Client: How does a small protein grip a site crowded with lysines and arginines, whose charges are comfortable in water? The target is arsenate reductase (glutaredoxin) from Nitrospirales.

Target: MADILIYHKPTCSTCRQVIKLVEESGQPFTTINYYEKTFSKSTLKGLLKKAGIKSSEIIRKKEEIYKKLNLQDSEFTDDELLDILIKHPDLIQRPLVQKGDQVILARPPETVSKILN

Starting 86-residue minibinder: NRLERFMSEEEVIRLYREARRRFRGDVIASIDEIEKILEARVGDEDISDDTVLKYLVEVIYEGYYRRGRGSREEAEEFLRFRRDFQ

Modelled complex:
């Protein structure tokens, strides 16, 4: 049985709420602070594929770095956006929660229940 | 600061004191409560939740903990949170 993996940022309240819900479920889990253990391109690409979401769908567009890089005015392939996300973790929406072959972006936090059952 | 029009530094400190009482001195829960309120006031403005949190953390540091308020344990927890945010 695969443990639940929670890719999170510790200061993010949504991440803490998701961790609490997973903890309350009694299922084994591991948290991964992606500012300390940064994503490899292959890891993030795999998570997004399993979640069925594009790189453009997890970009935090209100971040200053998004504006500084002029991402709103540029045409980037999904692969190019992935490279940008890897270099700039502030742009990555969180948390990403994995259980086996299921991955979700747990926003709002209660959506994590979809993989806890 | 861009956020002062939504919640002044004075109001941040007042709400922080109230939250600490409500959450029995839990630093993280108190910050989260104020963040929720401020994010609701910001609404659709082009301001990230990390920017909101940074404002709150710095105001609370300067107006509360730097002035020696709170227990030693609370201050240590807050400073760890502030370091993790940096």
């Amino acid at each position: 049985m695969a443990d639940i993996l929670i890719y999170h940022k510790p200061t993010c309240s949504t991440c803490r709420q998701v961790i609490k819900l997973v903890e309350e479920s009694g299922q084994p889990f591991t948290t991964i602070n992606y500012y300390e253990k940064t994503f490899s391109k292959s890891t993030l690409k795999g998570l997004l594929k399993k979640a069925g979401i594009k790189s453009s769908e997890i970009i935090r567009k209100k971040e200053e770095i998004y504006k500084k890089l002029n991402l709103q005015d540029s045409e980037f392939t999904d692969d190019e956006l992935l490279d940008i996300l890897i270099k700039h973790p502030d742009l990555i929406q969180r948390p990403l929660v994995q259980k086996g072959d299921q991955v979700i972006l747990a926003r709002p936090p209660e959506t994590v229940s979809k993989i806890l059952n | 600061n861009r956020l002062e029009r939504f919640m002044s530094e004075e109001e941040v400190i007042r709400l922080y004191r109230e939250a600490r009482r409500r959450f029995r001195g839990d630093v993280i829960a108190s910050i989260d409560e104020i963040e929720k309120i401020l994010e609701a006031r910001v609404g659709d403005e082009d301001i990230s939740d990390d920017t909101v949190l940074k404002y709150l953390v710095e105001v609370i540091y300067e107006g509360y903990y730097r002035r020696g308020r709170g227990s030693r344990e609370e201050a240590e927890e807050f400073l760890r949170f502030r370091r993790d945010f940096q």

Consultant: It has to repay the cost of displacing that water with paired charges, hydrogen bonds and close packing. Structures and binding changes here are computed, not measured in a lab. Each mutant is built on and compared with the reference, the best design so far.

Client: In binder helix 5, F81 rests against target T11, which D84 only grazes. How does binding shift, if at all, with F81G+D84E?

Consultant: Predicted binding shifts sharply downward, and no reliable bound arrangement emerges. Glycine removes the ring and may loosen the helix, but the two swaps cannot be separated.

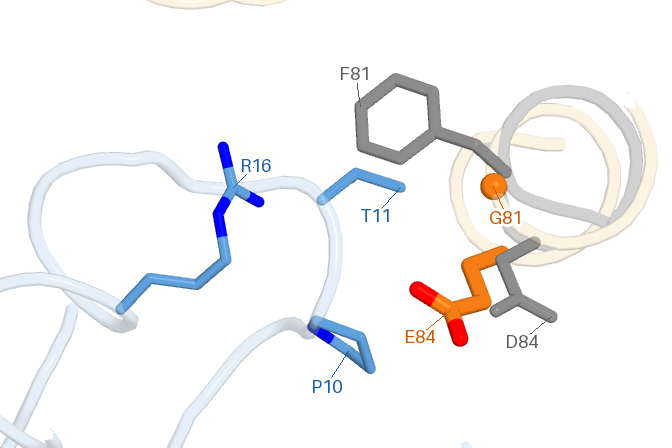
F81G+D84E is laid onto the reference pose near target P10, T11 and R16, with old side chains gray, new ones orange and target residues blue. Throughout, dashed lines are the polar contacts of just the one model drawn; the discussion ignores those that don't recur across predictions.

Client: Could F81Y, adding a hydroxyl to that ring beside target T11, boost binding?

Consultant: No, it is predicted to reduce binding. Tyrosine still lies against T11, so the contacts don't explain the loss.

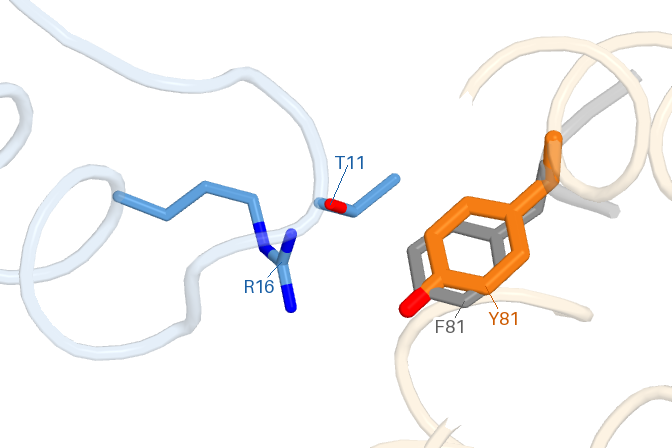
F81Y is shown beside target T11 and R16.

Client: D50, in binder helix 4, forms salt bridges with target K9, R60 and R94, while F81 meets T11. Does D50H+F81S undermine what the reference does well?

Consultant: Yes, severely, in the prediction, leaving no credible complex. Losing a well-paired negative charge and losing a ring could each contribute.

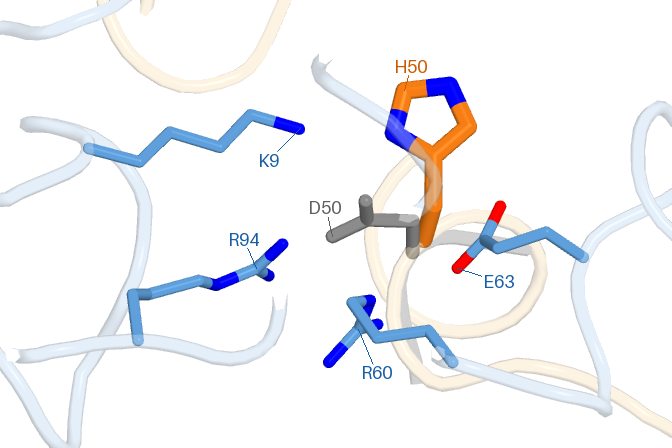
D50H is laid onto the reference pose among target K9, R60, E63 and R94.

Client: Binder I13, in helix 2, has no lasting target contact, and L53, in helix 4, leans on target T11. Hypothetically, would I13L+L53M make binding worse or better?

Consultant: Better, as modelled, so this becomes the reference. M53 only brushes T11 and R16, but binder E35 gains a hydrogen bond to target S13, F81 reaches R16, and D84 settles against T11. Binder S48 loses its packing against target E63. The interface may be reseating, though neither swap can take sole credit.

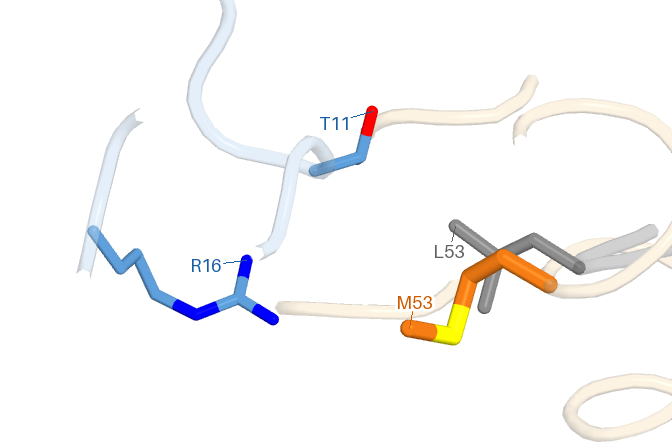
L53M appears with target T11 and R16.

Client: In the binder's loop, E45 makes a backbone hydrogen bond with target K62, which I47 skims; D50 pairs with K9, R60 and R94. Evaluate E45Q+I47E+D50N against the reference.

Consultant: It is expected to underperform badly, with no dependable placement. Asparagine keeps aspartate's size without its charge, a plausible cause, although the loop changes too.

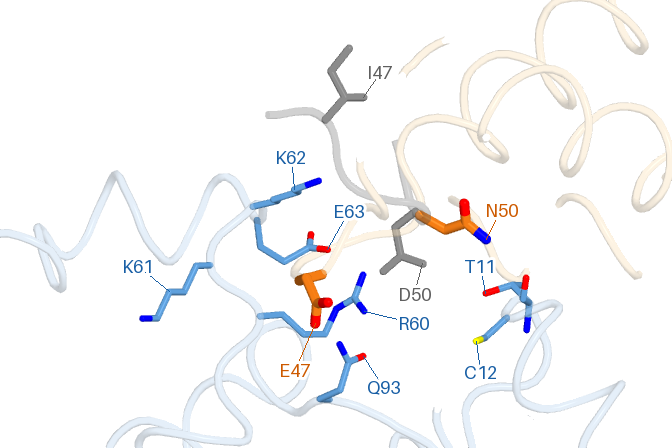
I47E and D50N are laid onto the reference pose near target R60, K61, K62 and E63.

Client: Binder G43, in the same loop, lightly touches target K62. Does G43E show enhanced affinity?

Consultant: No, predicted affinity is greatly diminished, and the bound geometry is uncertain. Glycine allows backbone angles that other residues resist, so the loop's shape may depend on it.

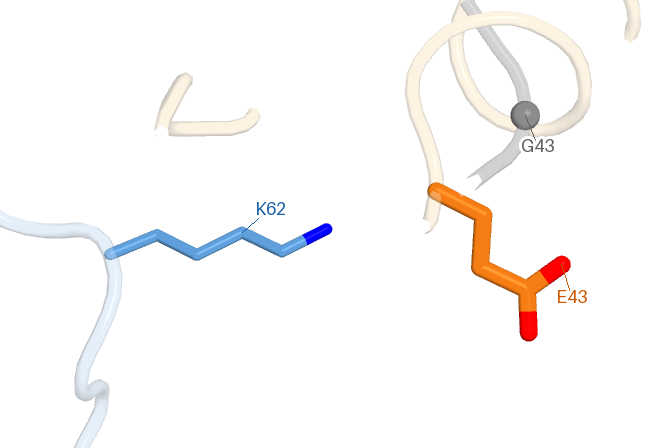
G43E is shown next to target K62.

Client: Binder E35, in helix 3, hydrogen-bonds to target S13, D50 bridges K9, R60 and R94, and F81 meets T11 and R16. How does E35N+D50Q+F81L shift binding?

Consultant: Far downward, by computation, with no trustworthy contacts to read. Neutralizing D50 is again a suspect, and again has company.

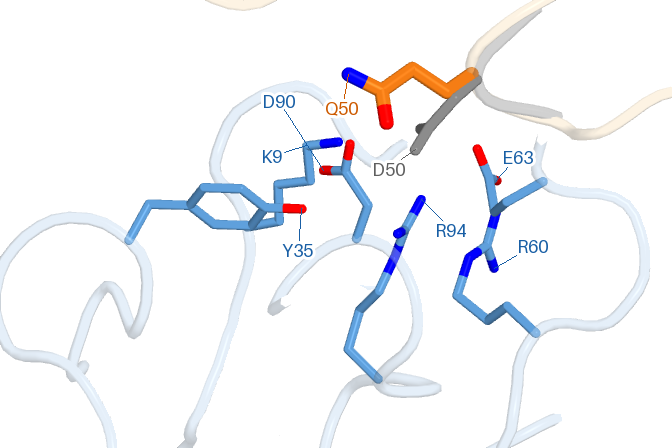
D50Q is laid onto the reference pose near target K9, R60, E63 and R94.

Client: Binder loop residue D46 pairs with target K67, and helix 4's D49 with R60, R94 and R107. Could D46E+D49I boost binding?

Consultant: No, a large reduction is predicted, and the binder finds no convincing seat. D46E keeps its charge, so the likelier problem is a greasy isoleucine facing arginines.

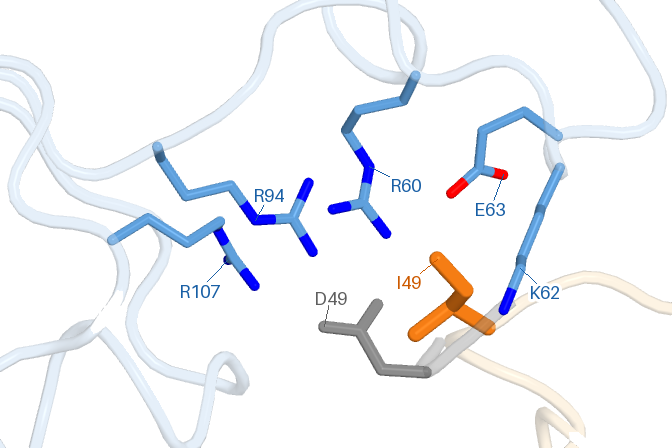
D49I appears among target R60, R94 and R107.

Client: F85, in binder helix 5, sits against target T11. Does F85Y undermine the reference?

Consultant: Yes, modelled binding suffers greatly. Y85 keeps that packing and adds a hydrogen bond to T11's backbone, while binder D32 gains contact with target S13, and G43 a backbone hydrogen bond with K62. However, binder F81 loses its packing against T11. Accommodating the hydroxyl may cost more than the new bonds return.

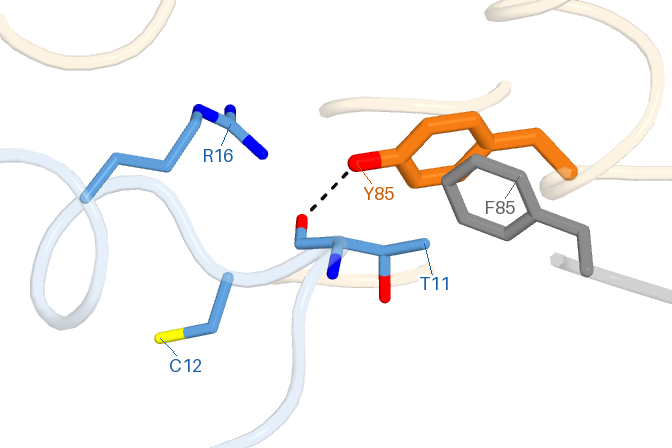
F85Y is shown with target T11, C12 and R16.

Client: Binder loop residue S48 touches target K62 and hydrogen-bonds to E63; E35 bonds to S13, and F85 meets T11. Would E35Q+S48L+F85Y be worse or better?

Consultant: Much worse, predictions say, with no well-defined complex. F85Y is already costly alone, and leucine cannot reproduce serine's side-chain hydrogen bonding, which may add to the damage.

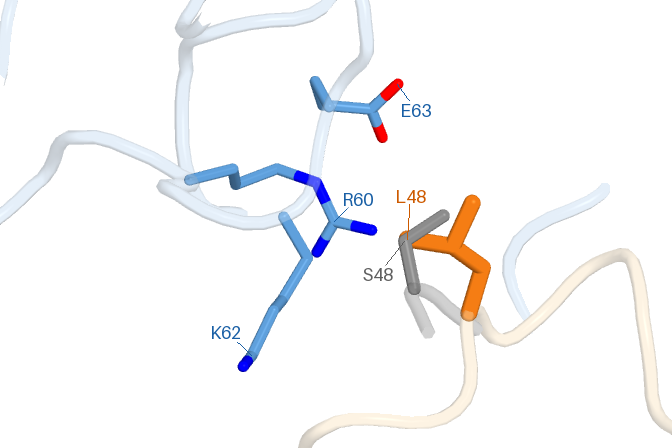
S48L appears beside target R60, K62 and E63.

Client: Binder D32, in helix 3, pairs with target R16, D49 with R60, R94 and R107, and D84 rests on T11. Evaluate D32N+D49N+D84L.

Consultant: It is predicted to fall far short of the reference, and its placement is unresolved. Removing salt-bridging acids from separate patches is a likely reason, though no swap is isolated.

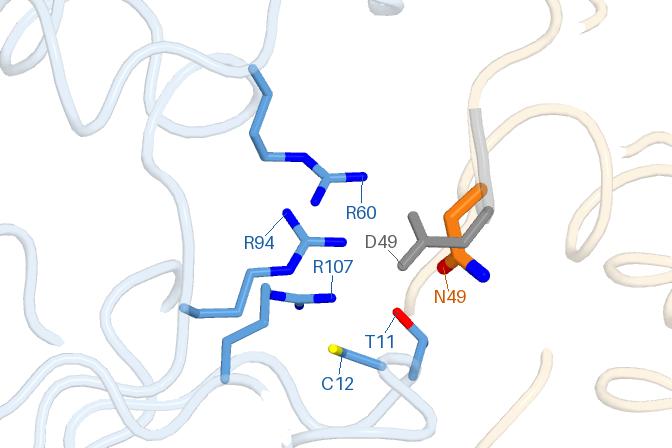
D49N is shown near target R60, R94 and R107.

Client: Binder V27 in helix 3 and T51 in helix 4 lack steady target contacts, while F81 lies against target T11 and R16. Does V27P+T51D+F81Y show enhanced affinity?

Consultant: Yes, computed affinity is enhanced, and all three swaps carry forward. Y81 keeps the packing and hydrogen-bonds to R16 and the T11 backbone. F81Y alone hurts the starting design, where it makes neither bond, so the accompanying or earlier swaps may position its hydroxyl. They could also help in their own right.

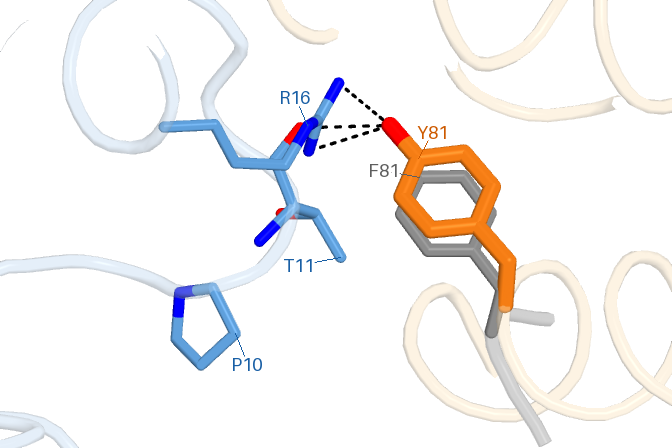
F81Y appears with target P10, T11 and R16.

Client: With binder Y81 making those bonds and D84 against target T11, how does Y81M+D84T shift binding?

Consultant: The predicted shift is downward. Both new residues touch T11, but the tyrosine's hydrogen bonds and R16 contact disappear, which probably matters. Binder D50 also comes near the like-charged target D90.

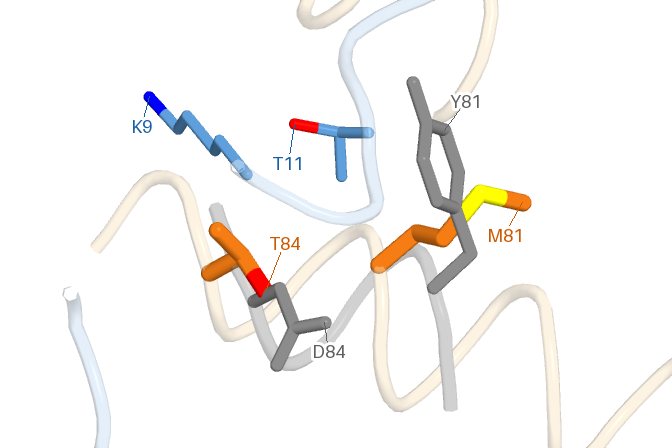
Y81M+D84T is shown near target K9 and T11, with the old binder laid onto the new pose.

Client: Neither binder E4, in helix 1, nor E39, in helix 3, consistently touches the target. Could E4R+E39M boost binding?

Consultant: Yes, a boost is predicted, making this mutant the reference. Neither new residue holds a target contact either, so the contacts leave the gain unexplained.

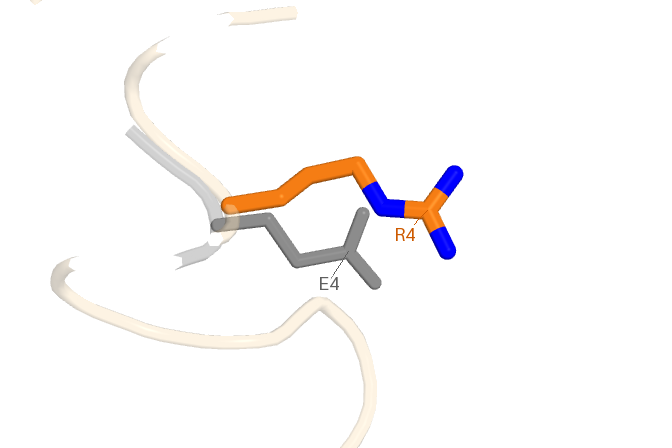
E4R is shown with no target residue close enough to draw.

Client: Binder D84 still rests on target T11. Does D84L undermine the reference?

Consultant: No, it builds on it in the prediction, and the swap stays. L84 also presses against T11, and leucine may suit threonine's methyl group better than a charged acid does. The gain comes despite binder D49 losing its bridge to target R107. It also points suspicion at the other swaps in D32N+D49N+D84L, although the background differs.

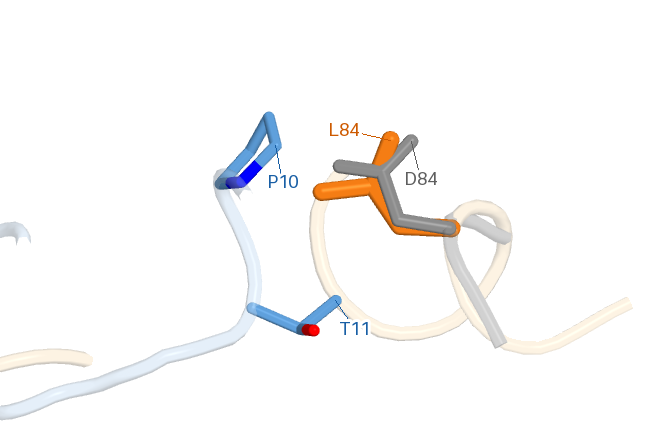
D84L appears beside target P10 and T11.

Client: Binder Y81 both packs against and hydrogen-bonds with target T11 and R16. Hypothetically, would Y81L be worse or better?

Consultant: Worse, as modelled. L81 only grazes those residues, presumably because it lacks the ring's reach and the hydroxyl.

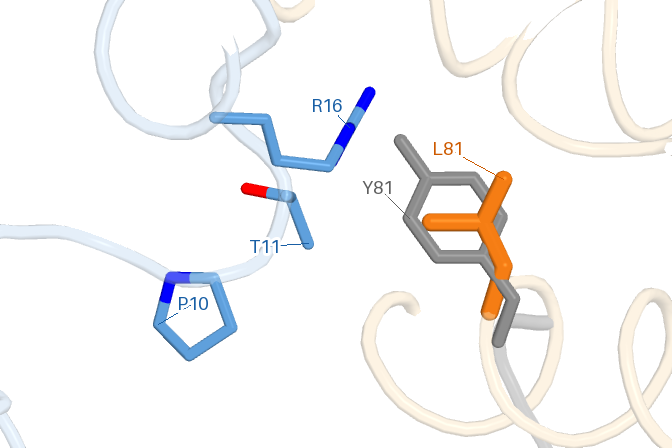
Y81L is shown with target P10, T11 and R16.

Client: Which design comes out best overall?

Consultant: The one carrying E4R+I13L+V27P+E39M+T51D+L53M+F81Y+D84L. It is predicted to bind far better than the start, with a confidently modelled interface.

Its sequence: NRLRRFMSEEEVLRLYREARRRFRGDPIASIDEIEKILMARVGDEDISDDDVMKYLVEVIYEGYYRRGRGSREEAEEFLRYRRLFQ

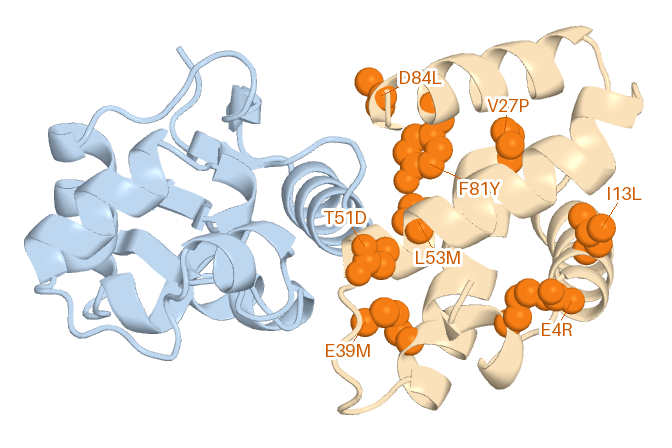
The whole final complex shows the target in pale blue and the binder in pale orange, with side chains that differ from the start as orange spheres.

Client: What does this target want from a binder?

Consultant: The predictions favor acids facing its basic residues: binder D49 and D50 against target R60 and R94, with D50 also reaching K9, D32 pairing with R16, and D46 with K67. Every mutant removing the charge at 32, 49 or 50 fares far worse, though each carries other swaps. Binder I28 against target R16, E35 bonding to S13, and E45 and S48 along K62 and E63 complete that side.

Around target T11, they favor hydrophobic packing: leucine at binder position 84, phenylalanine at 85, and an aromatic ring at 81, with tyrosine preferred where its hydroxyl finds partners. They argue against nonaromatic replacements at 81, tyrosine at 85 and glutamate in place of G43. Even at this basic, polar site, an extra acid or hydrogen bond is no guarantee of better predicted binding.